# Side-chain swaps in a minibinder against a DUF6922 domain-containing protein

The target is a DUF6922 domain-containing protein from Bacteroidota: MKLAFEKYKGIHPGFILEHELKKRGIVKRQFAHSVNEHPQTFQAITKGQRKLPLELSFRIDEALNLEQGTMLFMQTFYEIAEYNKQHELSKPKIFHKLRPGLFWDTDINQIDWNKQSTAIIKRVFERGNKEEQQAIREYYGDRLVKKALS

The starting binder has 66 residues: SKEELERELSKLIKELEKALEELKEIAEKTGGMSKEARRRAIKKQIKKMERIKRKIEEVRRRLKAQ

The site is largely helical. The target offers nonpolar and aromatic side chains such as Leu72, Phe73, Ile80 and Tyr83, several glutamates, and loops around Met1 and Glu67.

All structures and outcomes here are computational predictions, not measurements. Each step alters the parent sequence, meaning the best design so far, and residues belong to the binder unless marked as the target's.

Step 1. The swap is glycine 31 to arginine in helix 1; the starting binder has no reliable pose from which to read contacts. Following this swap, the binder is predicted to bind more tightly. Arg31 rests against target Met1 and forms a salt bridge with target Glu67, probably supplying an anchor that glycine cannot. The swap is kept.

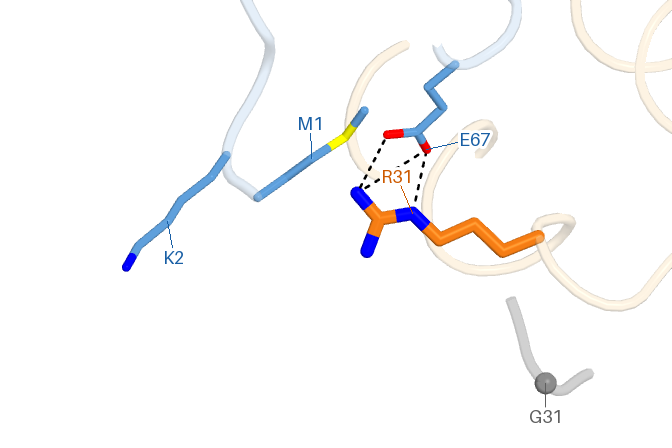
Glycine 31 to arginine near target Met1, Lys2 and Glu67, with the old residue gray, the new one orange and target residues blue. The close-ups each come from a single predicted structure, whose polar contacts are dashed; the description keeps to bonds found in a majority of the models.

Step 2. Swapping lysine 35 to tyrosine in helix 2 replaces a salt-bridge partner of target Glu62. The modelled complex is likely far looser than with the parent sequence, which stays. No dependable pose emerges, suggesting that a neutral ring cannot stand in for the positive charge.

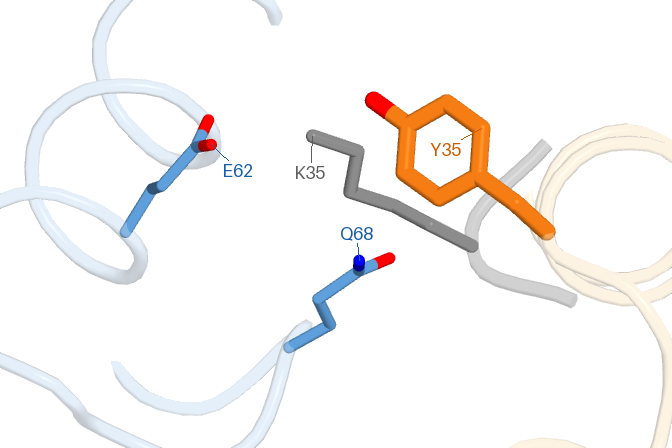
Lysine 35 to tyrosine, with target Glu62 and Gln68.

Step 3. This step combines glutamate 3 to isoleucine with glutamate 57 to leucine. Glu3 lies against the like-charged target Asp112 and hydrogen-bonds to target Asn114, while Glu57 touches and hydrogen-bonds to target Tyr83. The predicted consequence for binding is a large loss, and both are dropped. The binder cannot be placed reliably. Lost hydrogen bonds may be responsible, but neither swap is tested alone.

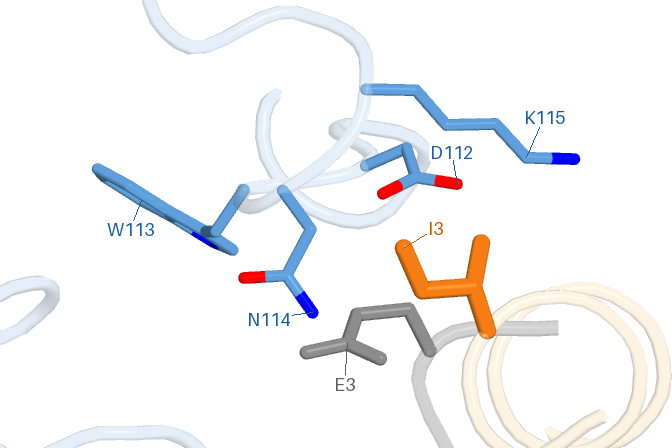
Glutamate 3 to isoleucine, with target Asp112 through Lys115.

Step 4. Arginine 38 to asparagine changes a helix 2 residue that pairs with target Glu67 and lies against target Gln68, hydrogen-bonding to its backbone. Carrying this swap, the modelled complex appears about as stable as before, and the parent sequence stays. Asn38 only grazes target Gln68, but Arg39 gains a hydrogen bond there, which may compensate.

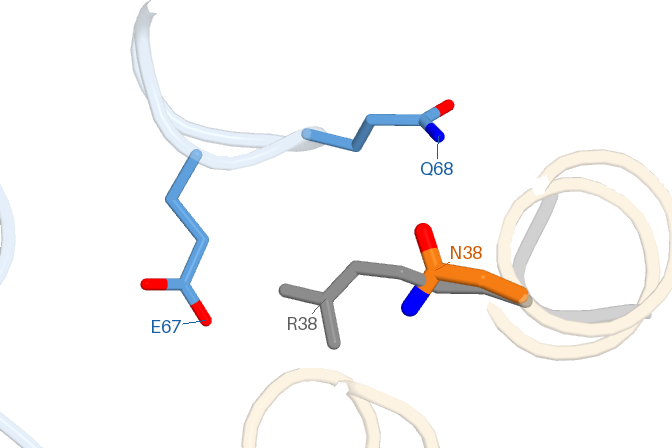
Arginine 38 to asparagine, with target Glu67 and Gln68.

Step 5. Leucine 23 to phenylalanine comes together with glutamate 57 to leucine. Leu23 sits against target Phe73, and Glu57 hydrogen-bonds to target Tyr83. When both are introduced, predicted binding is greatly weakened, so neither is kept. No credible pose remains. The swap shared with step 3 casts suspicion on Leu57, although Phe23 could also crowd the interface.

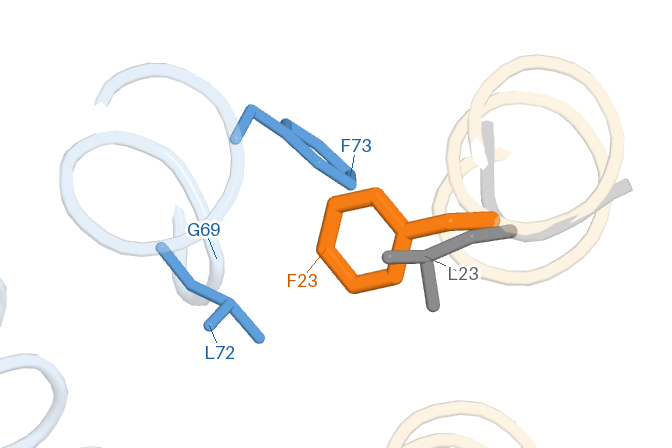
Leucine 23 to phenylalanine, with target Gly69, Leu72 and Phe73.

Step 6. Methionine 49 to isoleucine alters a helix 2 residue that just brushes target Thr76. Following this swap, the binder is expected to bind more tightly, and Ile49 is kept. Its own contact remains light, but the pose shifts, bringing Leu9, Leu16 and Ile46 against target Tyr83, Thr76 and Phe58, respectively. The benefit may come from this reseating.

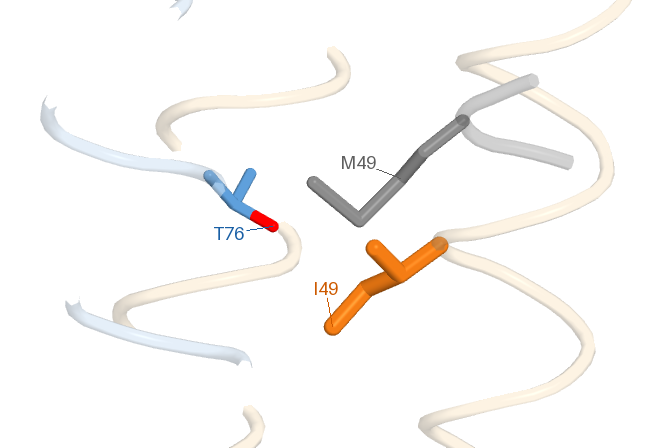
Methionine 49 to isoleucine, with target Thr76.

Step 7. Lysine 24 to tyrosine replaces a helix 1 residue that lies across target Leu3 and Phe73 and pairs with target Glu6. The predicted complex is far looser, with no trustworthy pose, so Lys24 stays. A flexible stem with a positive tip probably suits this mixed surface better than a rigid ring.

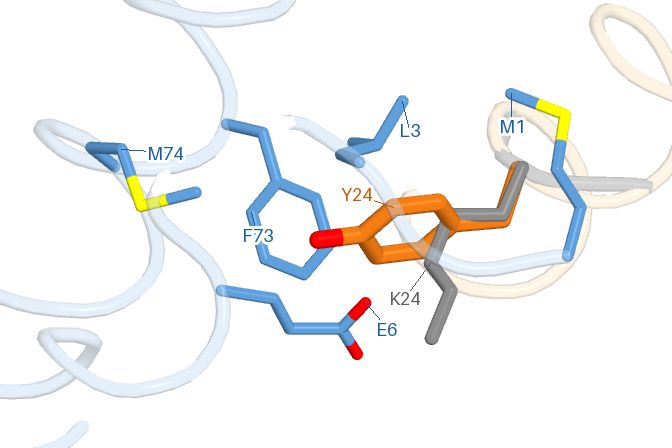
Lysine 24 to tyrosine, with target Leu3, Glu6 and Phe73.

Step 8. Alanine 27 to methionine is paired with glutamate 28 to tryptophan in helix 1. Ala27 scarcely reaches target Met1 and Glu67, while Glu28 rests on target Met1. The computed result is a large gain in binding, and both join the parent sequence. In a shifted pose, Met27 nestles against target Met1, Leu3 and Gly69, and Trp28 against target Met1. More nonpolar surface is probably buried, though the credit cannot be divided.

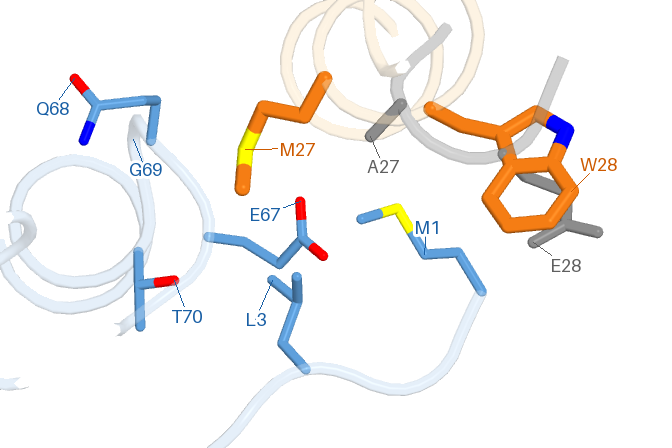
Alanine 27 to methionine and glutamate 28 to tryptophan, with target Met1, Leu3, Glu67 and Gly69.

Step 9. Glutamate 3 to arginine reverses a negative charge beside target Asp112. Carrying this swap, the complex is predicted to be about as stable as before, so Glu3 stays. Arg3 merely skims target Gln110, which suggests that the nearby like charges cost little.

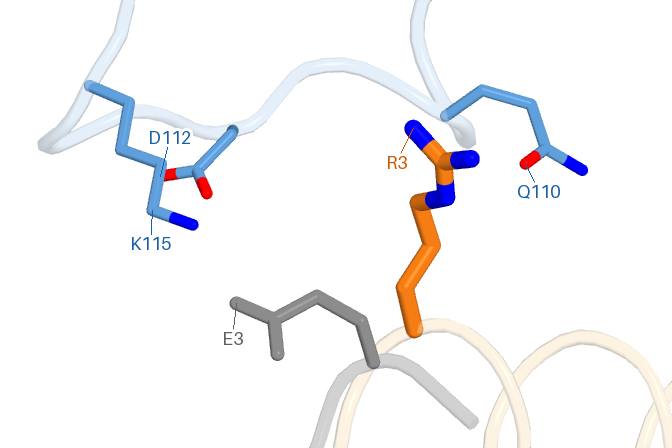
Glutamate 3 to arginine, with target Gln110, Asp112 and Lys115.

Step 10. Methionine 27 to threonine shortens the side chain that meets target Met1, Leu3 and Gly69. When it is introduced, modelled binding is greatly weakened, and Met27 stays. Thr27 hardly reaches target Leu3 and Gln68, and the pose moves. Like alanine, threonine seems too short to fill this space.

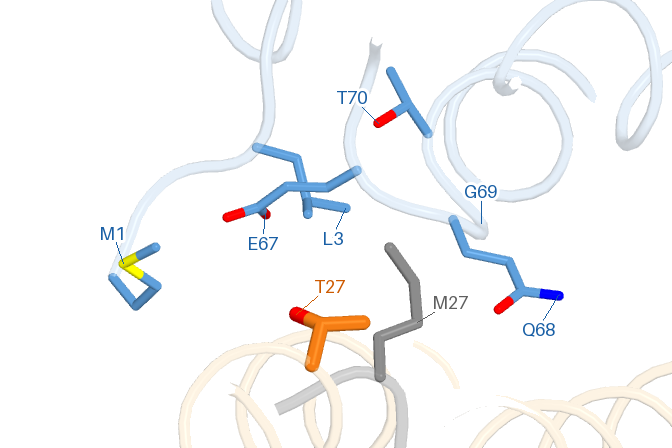
Methionine 27 to threonine, with target Met1, Leu3, Gln68 and Gly69.

Step 11. Glutamate 6 to serine changes a hydrogen-bond partner of target His87, early in helix 1. Following this swap, the binder is predicted to bind about as tightly as the parent sequence, which is retained. Ser6 and target His87 share a backbone hydrogen bond, and Ser10 also bonds to that histidine, so the glutamate appears replaceable.

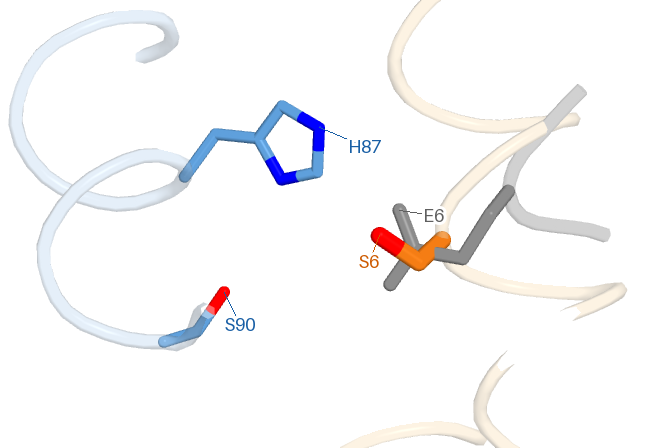
Glutamate 6 to serine, with target His87 and Ser90.

Step 12. Isoleucine 13 to glutamate puts a charge where helix 1 meets target Tyr83 and His87. The modelled complex is likely looser, so Ile13 stays. Glu13 only brushes target His87, and Leu9 and Leu16 also lose contacts. These target rings seem to prefer a nonpolar neighbor.

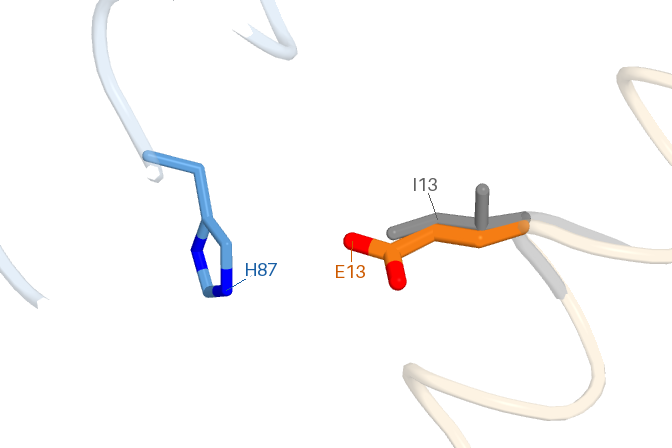
Isoleucine 13 to glutamate, with target His87.

Step 13. Lysine 43 to glycine removes a helix 2 side chain that runs along target Leu54 and Phe58 and pairs with target Glu55. The predicted effect on binding is a loss, and Lys43 stays. Gly43 makes no lasting contact, so the missing packing and salt bridge are plausible causes.

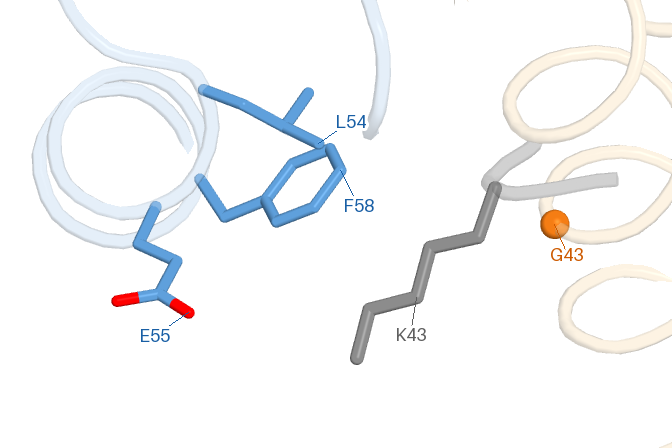
Lysine 43 to glycine, with target Leu54, Glu55 and Phe58.

Step 14. Leucine 20 to phenylalanine changes a helix 1 residue seated among target Phe73, Thr76, Phe77 and Ile80. Carrying this swap, the computed complex appears far less stable, so Leu20 stays. Phe20 touches the same residues, but Ile13, Glu17 and Lys24 lose contacts. The larger ring may disturb how the helix sits.

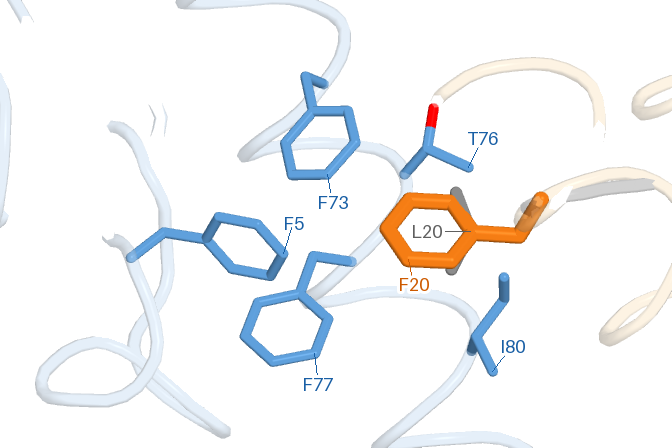
Leucine 20 to phenylalanine, with target Phe73, Thr76, Phe77 and Ile80.

Step 15. Tryptophan 28 to methionine replaces the ring lying on target Met1. When it is introduced, predicted binding is greatly weakened, and Trp28 stays. Met28 still touches target Met1, as glutamate does before step 8, so that contact alone does not explain the result. A broad, flat ring may cover it better than either flexible chain.

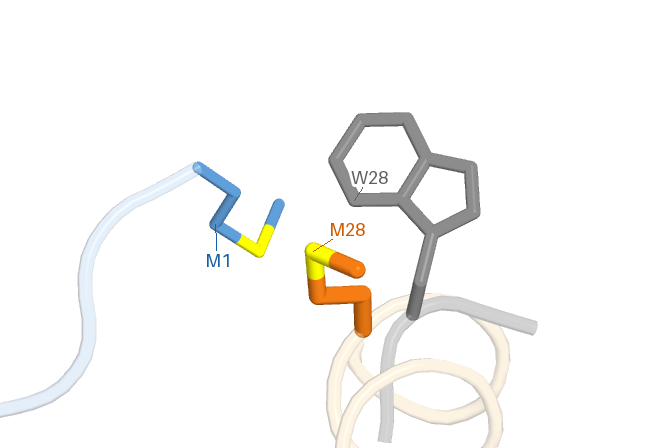
Tryptophan 28 to methionine, with target Met1.

Step 16. Arginine 7 to tyrosine alters a helix 1 residue resting on target Gln110. Following this swap, the binder is expected to bind less tightly, so Arg7 stays. Tyr7 leans on target Asp112 instead, while Leu9 and Ile13 leave target His87. Losing a positive charge near that aspartate may contribute.

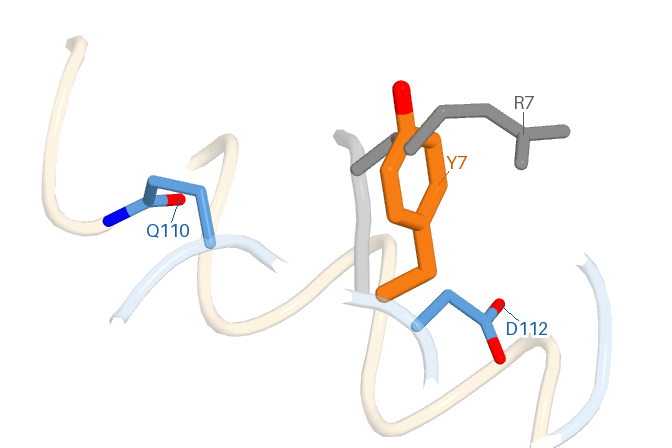
Arginine 7 to tyrosine, with target Gln110 and Asp112.

Step 17. Isoleucine 46 to glycine removes a helix 2 side chain that presses on target Leu54 and Leu72. The modelled complex is likely tighter than with the parent sequence, and the swap is kept. Gly46 hardly reaches either leucine, but Leu16, Leu23 and Met27 gain contacts with target Thr76, Leu72 and Glu67, respectively. Glycine usually destabilizes helices, yet here less bulk may let helix 1 settle against the target.

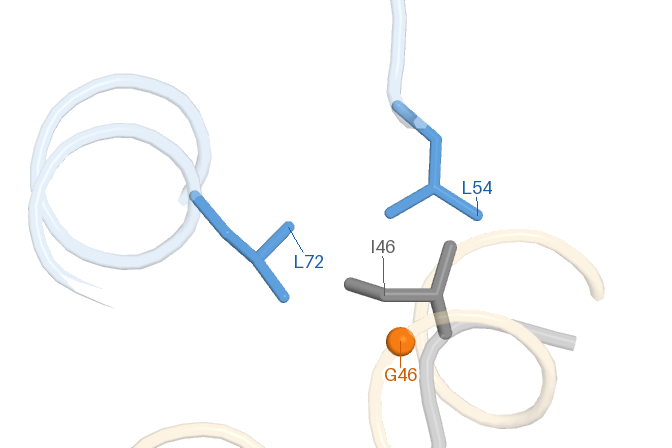
Isoleucine 46 to glycine, with target Leu54 and Leu72.

The best design overall carries Met27, Trp28, Arg31, Gly46 and Ile49. It has a confidently modelled interface and is predicted to bind far better than the start.

Its sequence is: SKEELERELSKLIKELEKALEELKEIMWKTRGMSKEARRRAIKKQGKKIERIKRKIEEVRRRLKAQ

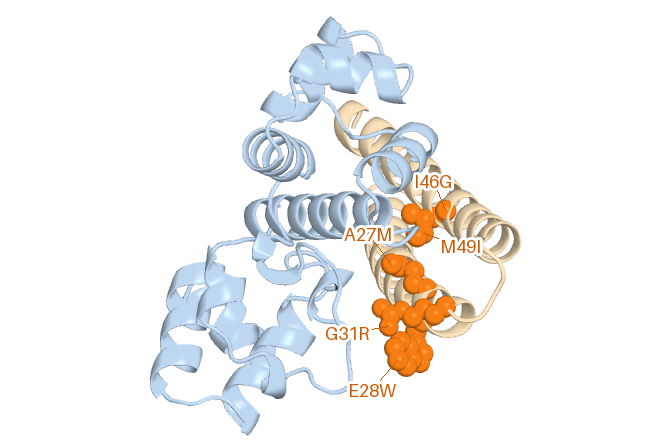
The whole final complex, with the target pale blue, the binder pale orange and side chains that differ from the start as orange spheres.

Against this target, the predictions favor a nonpolar stripe along helix 1, where Ile13, Leu16, Leu20 and Leu23 meet the target helix from Leu72 to Tyr83. Around target Met1, they favor a long nonpolar side chain at 27, a broad aromatic ring at 28 and an arginine at 31 that reaches target Glu67.

On helix 2, they favor positive charges facing the target's glutamates, notably Lys35 and Lys43; Arg39 and Lys53 also form salt bridges but are untested. Isoleucine is preferred to methionine at 49, and glycine to isoleucine at 46. Glu57 is probably worth keeping beside target Tyr83, whereas positions 3, 6 and 38 tolerate the single swaps tried.

The predictions argue against the aromatic replacements tried at 7, 20, 24 and 35, a negative charge at 13, smaller side chains at 27 and 28, and stripping the side chain from 43.